# Fitting a nanobody to a Bifidobacterium helix-turn-helix protein

The surface this nanobody covers is mostly helical, with greasy side chains set among charged ones. It belongs to a DNA-binding helix-turn-helix protein from Bifidobacterium, possibly just one domain of it.

Target: MTFQESLSKAIELQRVRLGVSVAEFAERLGITRQYYYELRQNKTLWKIDDLGKIAEALELESVWTLLDMAKHESGLVQNLAV

Starting nanobody: QVQLQESGGGLVQAGGSLRLSCAASGTISSDDIMGWYRQAPGKEREFVAAITDDSFAEYADSVKGRFTISRDNAKNTVYLQMNSLKPEDTAVYYCAVIIFYRDTVDEDTYWGQGTQVTVSS

Predicted structure:
């Protein structure tokens, strides 16, 4: 599992926990639903500069909380960035 | 192409327990999210619980501490253990699978037909 894949899983699980629809979450991020699905599937990459906005949209305390969630997802699966 | 079959619903007294099961047919990846939603009469369907392949589970605030979601990947089955049931938990409970790597907005989530849970006071 790549970092981008781990990040997408962490984001989706937190969105589902909050009960926020894809449409509402995409609105929070200022993107379309279509573009959100492309990010979730890693057809395009989450930008590092957007992590703060993502954490805010997920109602998380910080970017570091989001990264800890992504690290949890990656640390339990052999995942080689190639 | 995933089909979901819930079971385990029924009538129970307040304070009681029930265990729901949902068996999936078809191919489910460990990357897919399995979960439970519910719909009471006259209300919108609401999130109850979801679980990933790492046994990382999330719950709605209203059920946290009372409900436990678990997953058996060998059987493609998700469970919901419901304890300390209240009349407000009365609803039709739906199993759901979110197919993580599907790129169509219309077909990334599959739903079961639902199972009735009735909690009498």

All structures and binding effects here are computed, not measured, and may be mistaken. Numbering runs sequentially along each chain, without an antibody scheme. Each mutant is built on the running best and compared with it.

## 1. T104→S

The binder's T104, in CDR3, has no lasting contact with the target. Does serine make the nanobody stick better?

No, predicted binding stays roughly where it was. Serine only grazes the target's Y37, so the lost methyl group probably contributed little.

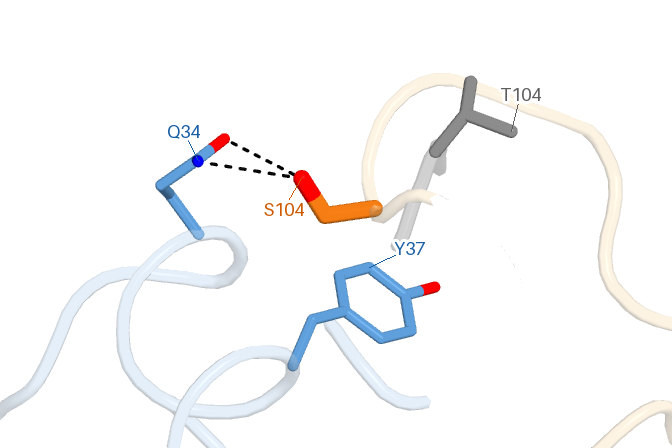
T104→S near the target's Q34 and Y37, with the old side chain gray, the new one orange and target residues blue. In every panel, a dashed line is a polar contact in that particular model; a bond that most other predictions lack is treated as absent in the text.

## 2. D103→T

Next door, D103 brushes the target's Q41 and K43. Does the threonine mutant bind more tightly?

No, modelled binding is essentially unchanged. Threonine forms a backbone hydrogen bond to the target's Q34, but without evident gain.

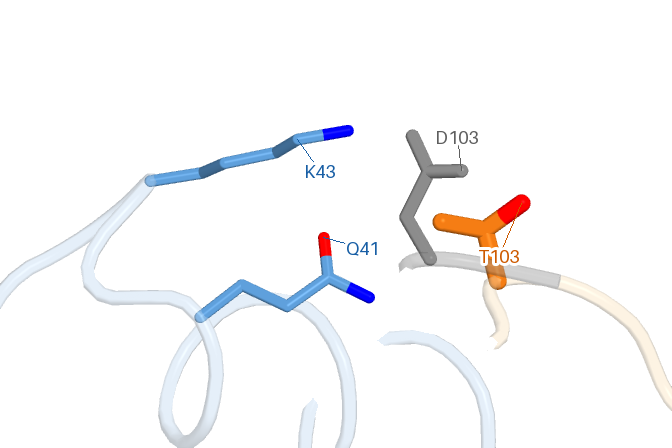
D103→T with the target's Q41 and K43.

## 3. E58→L

E58, in CDR2, lies against the target's L13 and R17 and forms a salt bridge with the arginine. Is leucine worth synthesizing for tighter binding?

Yes, the prediction improves, and this becomes the running best. Leucine keeps both neighbours and adds the target's M69, which the binder's F56 now touches too. A better hydrophobic cluster seems to outweigh the lost salt bridge.

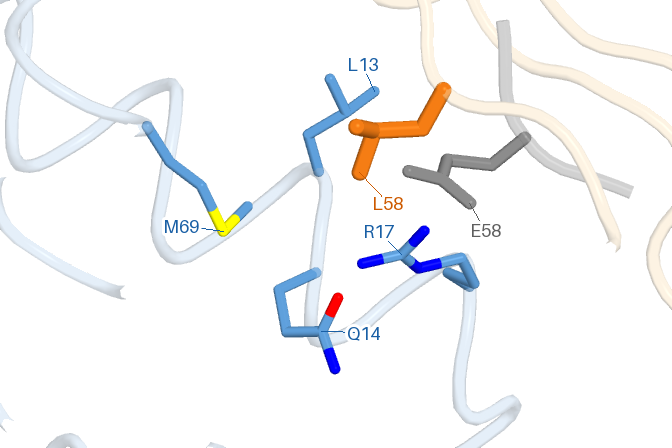
E58→L with the target's L13, Q14, R17 and M69.

## 4. I99→W

I99, in CDR3, makes a backbone hydrogen bond to the target's R40. Is tryptophan expected to raise or lower affinity?

It is expected to do neither. The residue now only skims R40, and its large ring apparently finds nothing to grip.

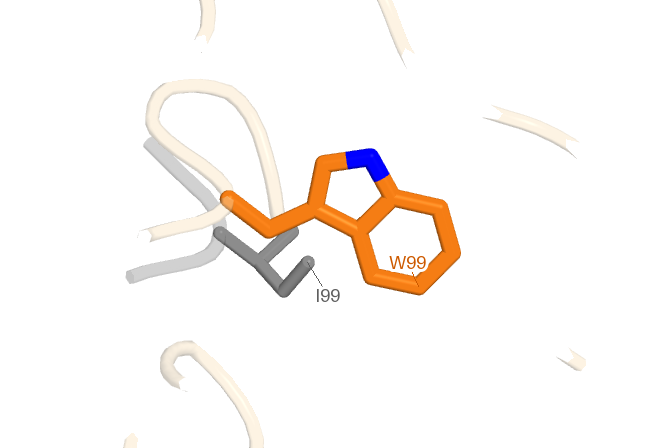
Close-up of I99→W, with no target residue near enough to draw.

## 5. L58→S

The binder's L58 rests against the target's L13, R17 and M69. How does binding respond to serine?

Predicted binding is impaired. Serine hardly reaches R17 and loses the other two, probably leaving a gap in the cluster. A new salt bridge from the binder's D61 to R17 does not compensate.

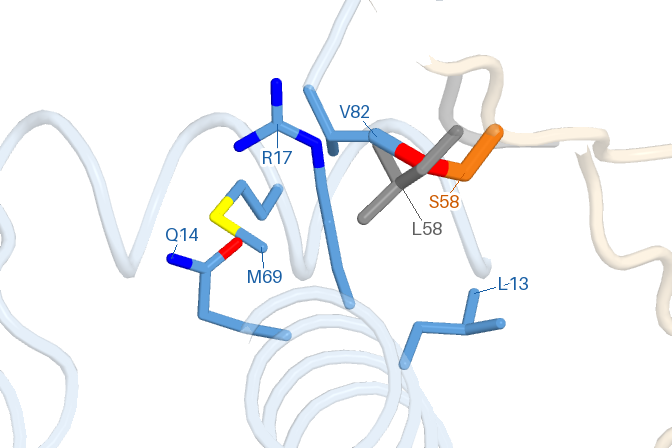
L58→S with the target's L13, R17 and M69.

## 6. F56→K

F56, in CDR2, nestles among the target's L13, M69, H72 and E73. Does lysine help the nanobody stick?

No, predicted binding is far worse. The complex cannot be modelled reliably, so there are no new contacts to read. Plausibly, a flexible charged chain is a poor replacement for a ring beside leucine and methionine.

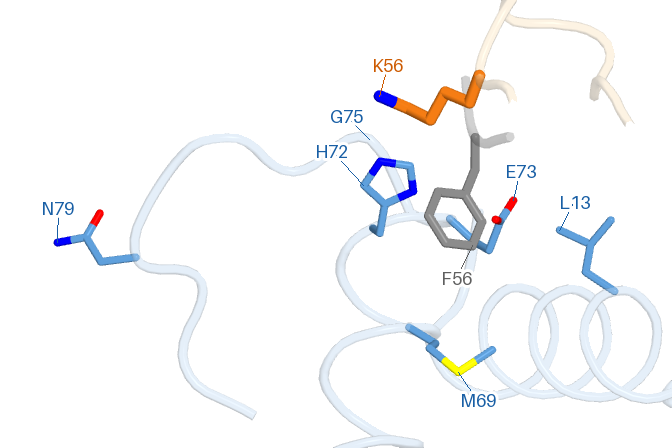
F56→K with the target's L13, M69, H72 and E73.

## 7. F56→L and F100→R

F56 occupies that same niche, while CDR3's F100 contacts the target's S8, K9, E12 and R40. Does a mutant with leucine and arginine in their places bind more tightly?

No, modelled binding is weaker, and the nanobody sits differently. Leucine touches the target's A10, L13 and H72 but misses M69 and E73. Arginine pairs with E12 but gives up S8 and K9. Losing either ring could be responsible.

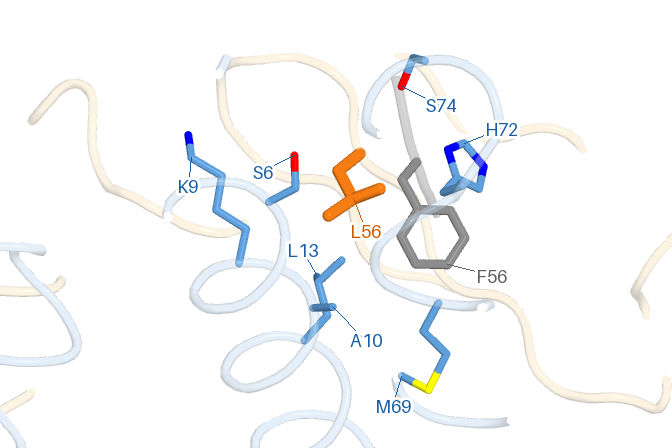
F56→L with the target's A10, L13, M69 and H72.

## 8. D54→S and T104→S

In the running best, neither CDR2's D54 nor CDR3's T104 holds on to the target. Is the double serine mutant worth making?

Yes, it is predicted to bind better, and both substitutions carry forward. S54 hydrogen-bonds to the side chain and backbone of the target's E73, while S104 stays unengaged. T104→S alone was neutral in the starting design, which points to position 54, where a hydroxyl should suit the nearby glutamate better than another acid does.

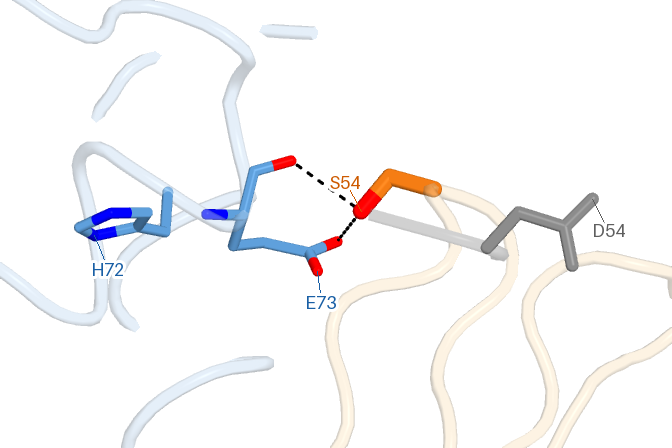
D54→S with the target's H72 and E73, the old binder laid onto the new pose.

## 9. L58→S

L58 now contacts the target's L13, Q14 and R17. In this background, should serine enhance or reduce affinity?

It is expected to reduce it. Serine touches L13 and hydrogen-bonds to R17, but loses Q14. As before, a small polar group seems unable to replace leucine's nonpolar bulk.

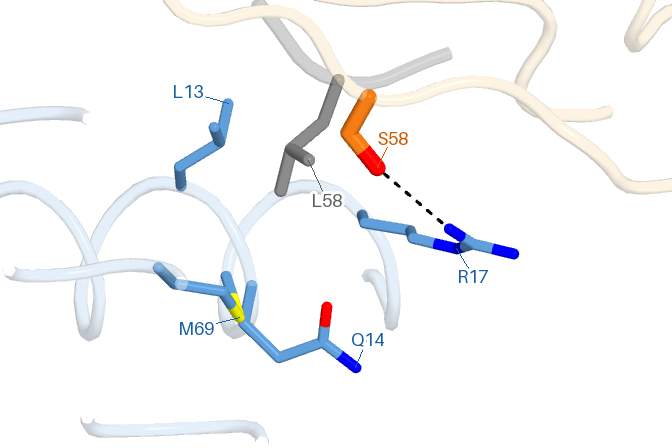
L58→S with the target's L13, Q14, R17 and M69.

## 10. I33→K and I99→W

I33, in CDR1, leans on the target's E12 and L13, and I99 has its backbone bond to the target's R40. What do lysine and tryptophan do together?

They impair predicted binding, and the nanobody moves on the surface. Lysine forms a salt bridge with E12 but also approaches the target's positive R15 and R40, while tryptophan makes no lasting contact. I99→W was neutral in an earlier background, so repulsion around the lysine is the likelier cause.

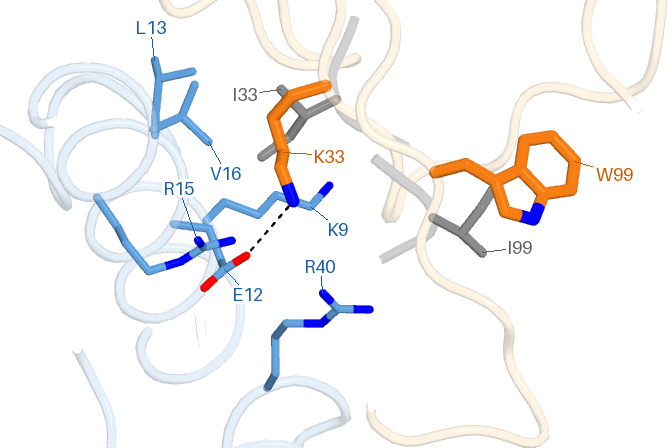
I33→K and I99→W with the target's E12, L13, R15 and R40.

## 11. I33→V and F100→Y

The binder's I33 and F100 share the target's E12, with I33 also touching L13 and F100 reaching S8, K9 and R40. Do valine and tyrosine improve the grip?

No, predicted binding worsens. Valine keeps only L13. Tyrosine hydrogen-bonds to the target's E12 and R15 but leaves S8 and K9, and the repositioned binder loses its D31 salt bridge to K9. Either conservative substitution may have upset the fit.

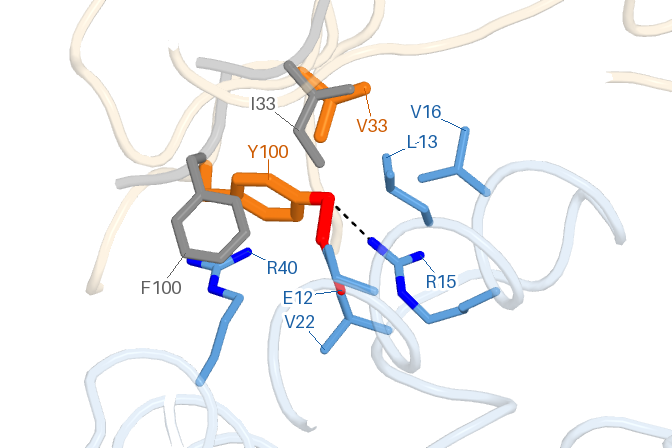
I33→V and F100→Y with the target's E12, L13, R15 and R40, the old binder laid onto the new pose.

## 12. I98→F and D108→T

In CDR3, I98 touches the target's V16, and D108 pairs with the target's R40 while lying near the similarly charged E12. Do phenylalanine and threonine give tighter binding?

No, modelled binding is weaker. Phenylalanine still meets V16, but the binder's framework F47 no longer does, and threonine contacts nothing consistently. Crowding at V16, the missing salt bridge, or both could explain it.

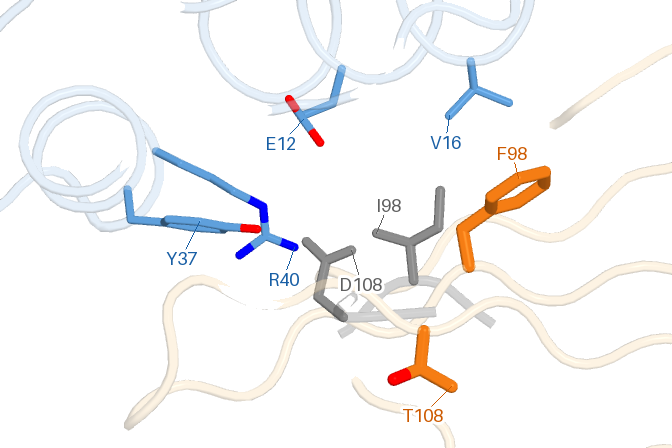
I98→F and D108→T with the target's E12, V16 and R40.

## 13. L58→F

L58 fits against the target's L13, Q14 and R17. Is a phenylalanine mutant worth synthesizing?

No, it is predicted to bind far worse, and no trustworthy arrangement of the complex emerges. Together with the serine results, this suggests that the site selects for size and shape as well as greasiness.

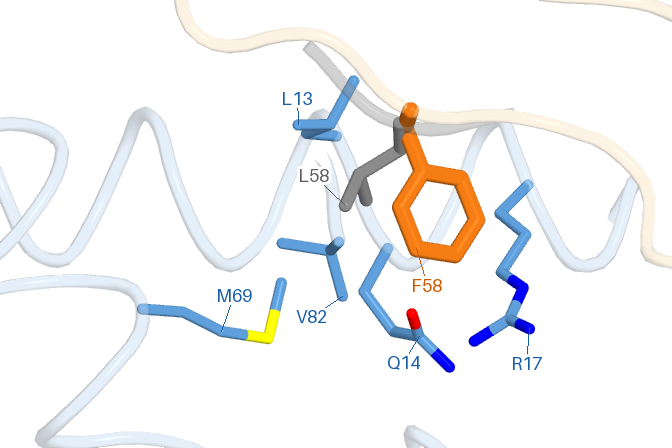
L58→F with the target's L13, Q14, R17 and M69.

## 14. Y59→Q

Y59, in CDR2, makes only glancing contact with the target's R17. Which way is glutamine expected to move affinity?

It is expected to lower it. Glutamine's contact is just as faint, so the local contacts do not explain the result. The nanobody settles differently and its S54 loosens from the target's E73, hinting that tyrosine supports the loop.

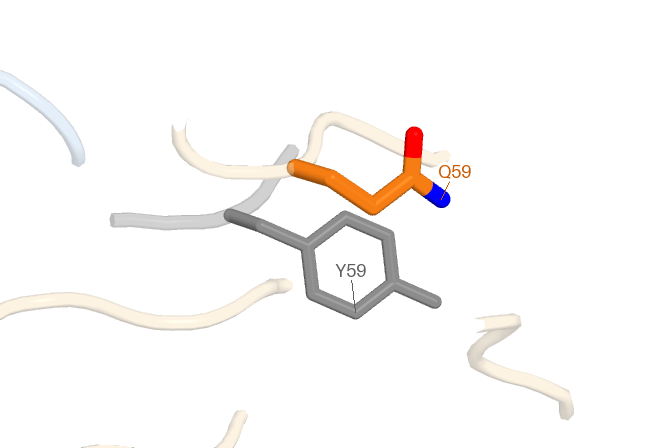
Close-up of Y59→Q, with no target residue near enough to draw.

## 15. S54→D and L58→R

The binder's S54 hydrogen-bonds to the target's E73, and L58 lies along L13, Q14 and R17. How does binding fare with aspartate and arginine there?

It is severely impaired in the prediction. Aspartate gains a salt bridge to the target's K9 but sits near E73. Arginine keeps much of the packing and hydrogen-bonds to Q14, yet lies beside R17. Both introduce likely repulsion, and their shares cannot be separated.

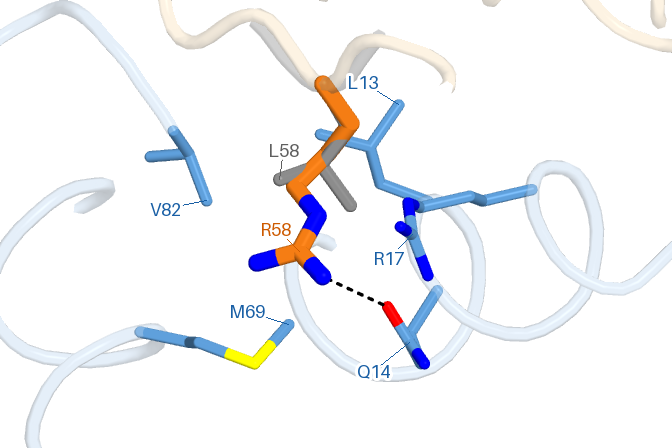
L58→R with the target's L13, Q14, R17 and M69.

## 16. F56→N

The ring of the binder's F56 touches the target's L13, M69, H72 and E73. Does asparagine stick better?

No, predicted binding is much worse. Asparagine hydrogen-bonds to E73 but abandons the other three. The ring's broad packing appears to be worth far more than this polar link.

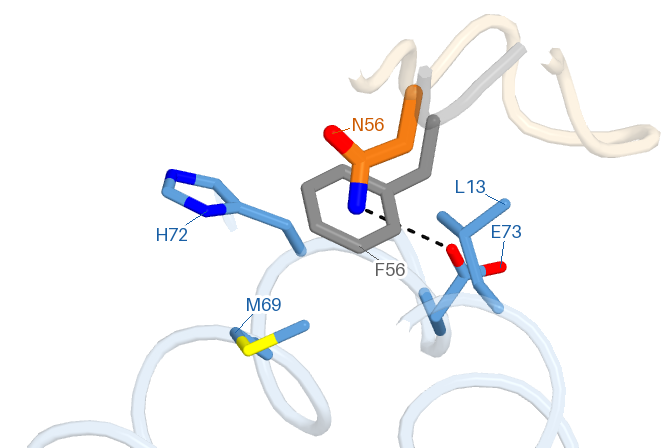
F56→N with the target's L13, M69, H72 and E73.

## 17. D53→G

D53, in CDR2, forms a salt bridge with the target's K9 and sits near its acidic E73. Does the glycine mutant bind more tightly?

Yes, it is predicted to bind far more tightly and becomes the running best. Glycine makes no lasting contact, but the binder's D31 adds a backbone hydrogen bond to K9. Relief of repulsion from E73 probably outweighs the lost bridge, and glycine's flexibility may also help the loop settle.

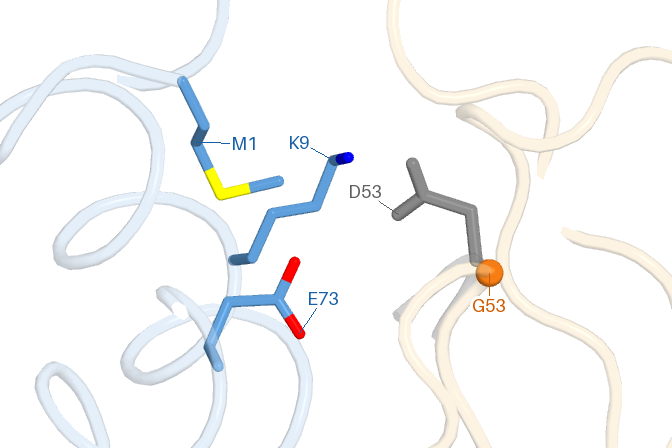
D53→G with the target's M1, K9 and E73.

## 18. I51→W

I51, in CDR2, only just reaches the target's L13. Is tryptophan worth making?

No, predicted binding is far worse. Tryptophan gets no better hold on L13, while the binder's F56 loses L13 and its L58 loses the target's Q14. The bulky ring may distort the loop that presents them.

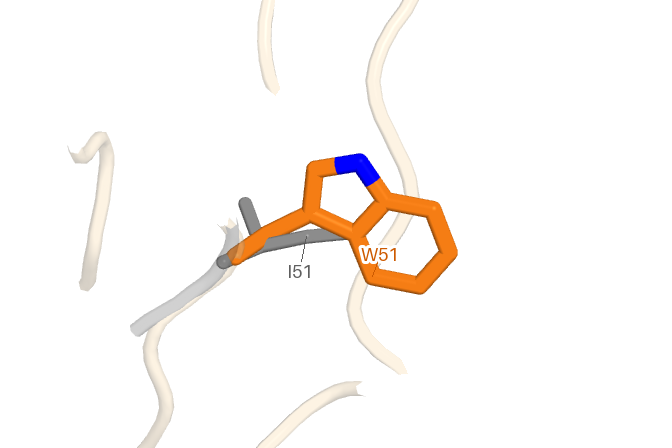
Close-up of I51→W, with no target residue near enough to draw.

## 19. V105→P

V105, in CDR3, rests on the target's Y37 and makes a backbone hydrogen bond to R33. Should proline enhance or reduce affinity?

Neither is expected, and valine stays. Proline keeps the Y37 contact without the hydrogen bond, suggesting that this bond matters little.

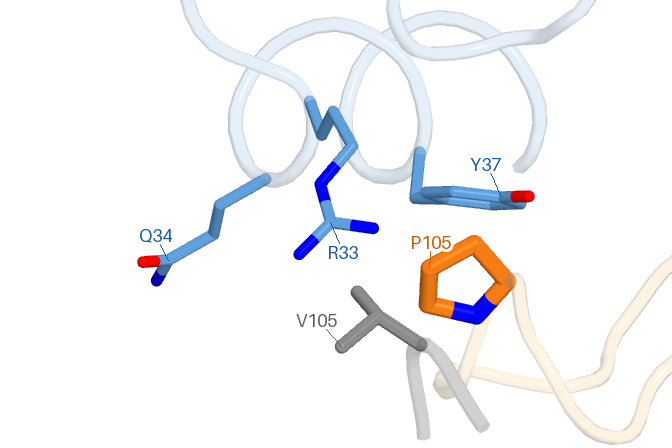
V105→P with the target's R33, Q34 and Y37.

## What this target wants

The best design overall is the mutant from step 17, carrying D53→G, D54→S, E58→L and T104→S. It is predicted to bind far better than the starting nanobody, with a confidently modelled interface.

Final nanobody: QVQLQESGGGLVQAGGSLRLSCAASGTISSDDIMGWYRQAPGKEREFVAAITGSSFALYADSVKGRFTISRDNAKNTVYLQMNSLKPEDTAVYYCAVIIFYRDSVDEDTYWGQGTQVTVSS

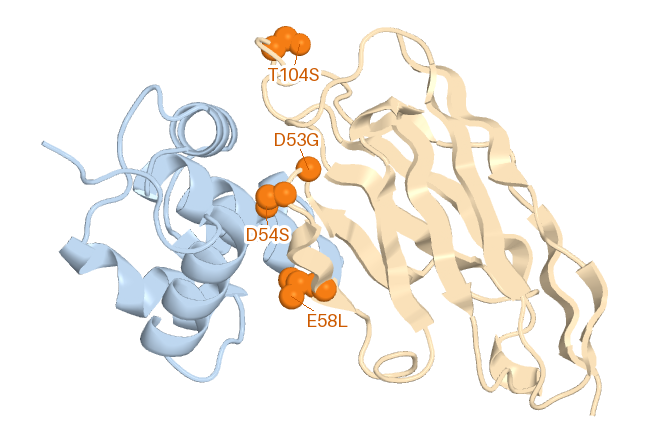
The final complex, target pale blue and binder pale orange, with side chains that differ from the start as orange spheres.

The predictions favor a well-fitted hydrophobic patch around the target's L13, with phenylalanine at binder position 56 and leucine at 58. Near the target's E73, they favor removing acids, with glycine at 53 and a hydrogen-bonding serine at 54.

They also favor keeping the binder's I33, I98 and F100 against the helix bearing E12 and V16, and D108 paired with the target's R40, although these were only changed in combinations. In the final model, the binder's F47 covers V16 and R17, and its D31 holds K9. Binder positions 99 and 103 to 105 tolerate the single substitutions tried, without predicted gain.

The predictions argue against polar residues at 56 or 58, large rings at 51 or 58, and replacing the binder's Y59 with glutamine. They also discourage choosing a charge for one partner alone, because on this surface a salt bridge can place it right beside a charge of its own sign.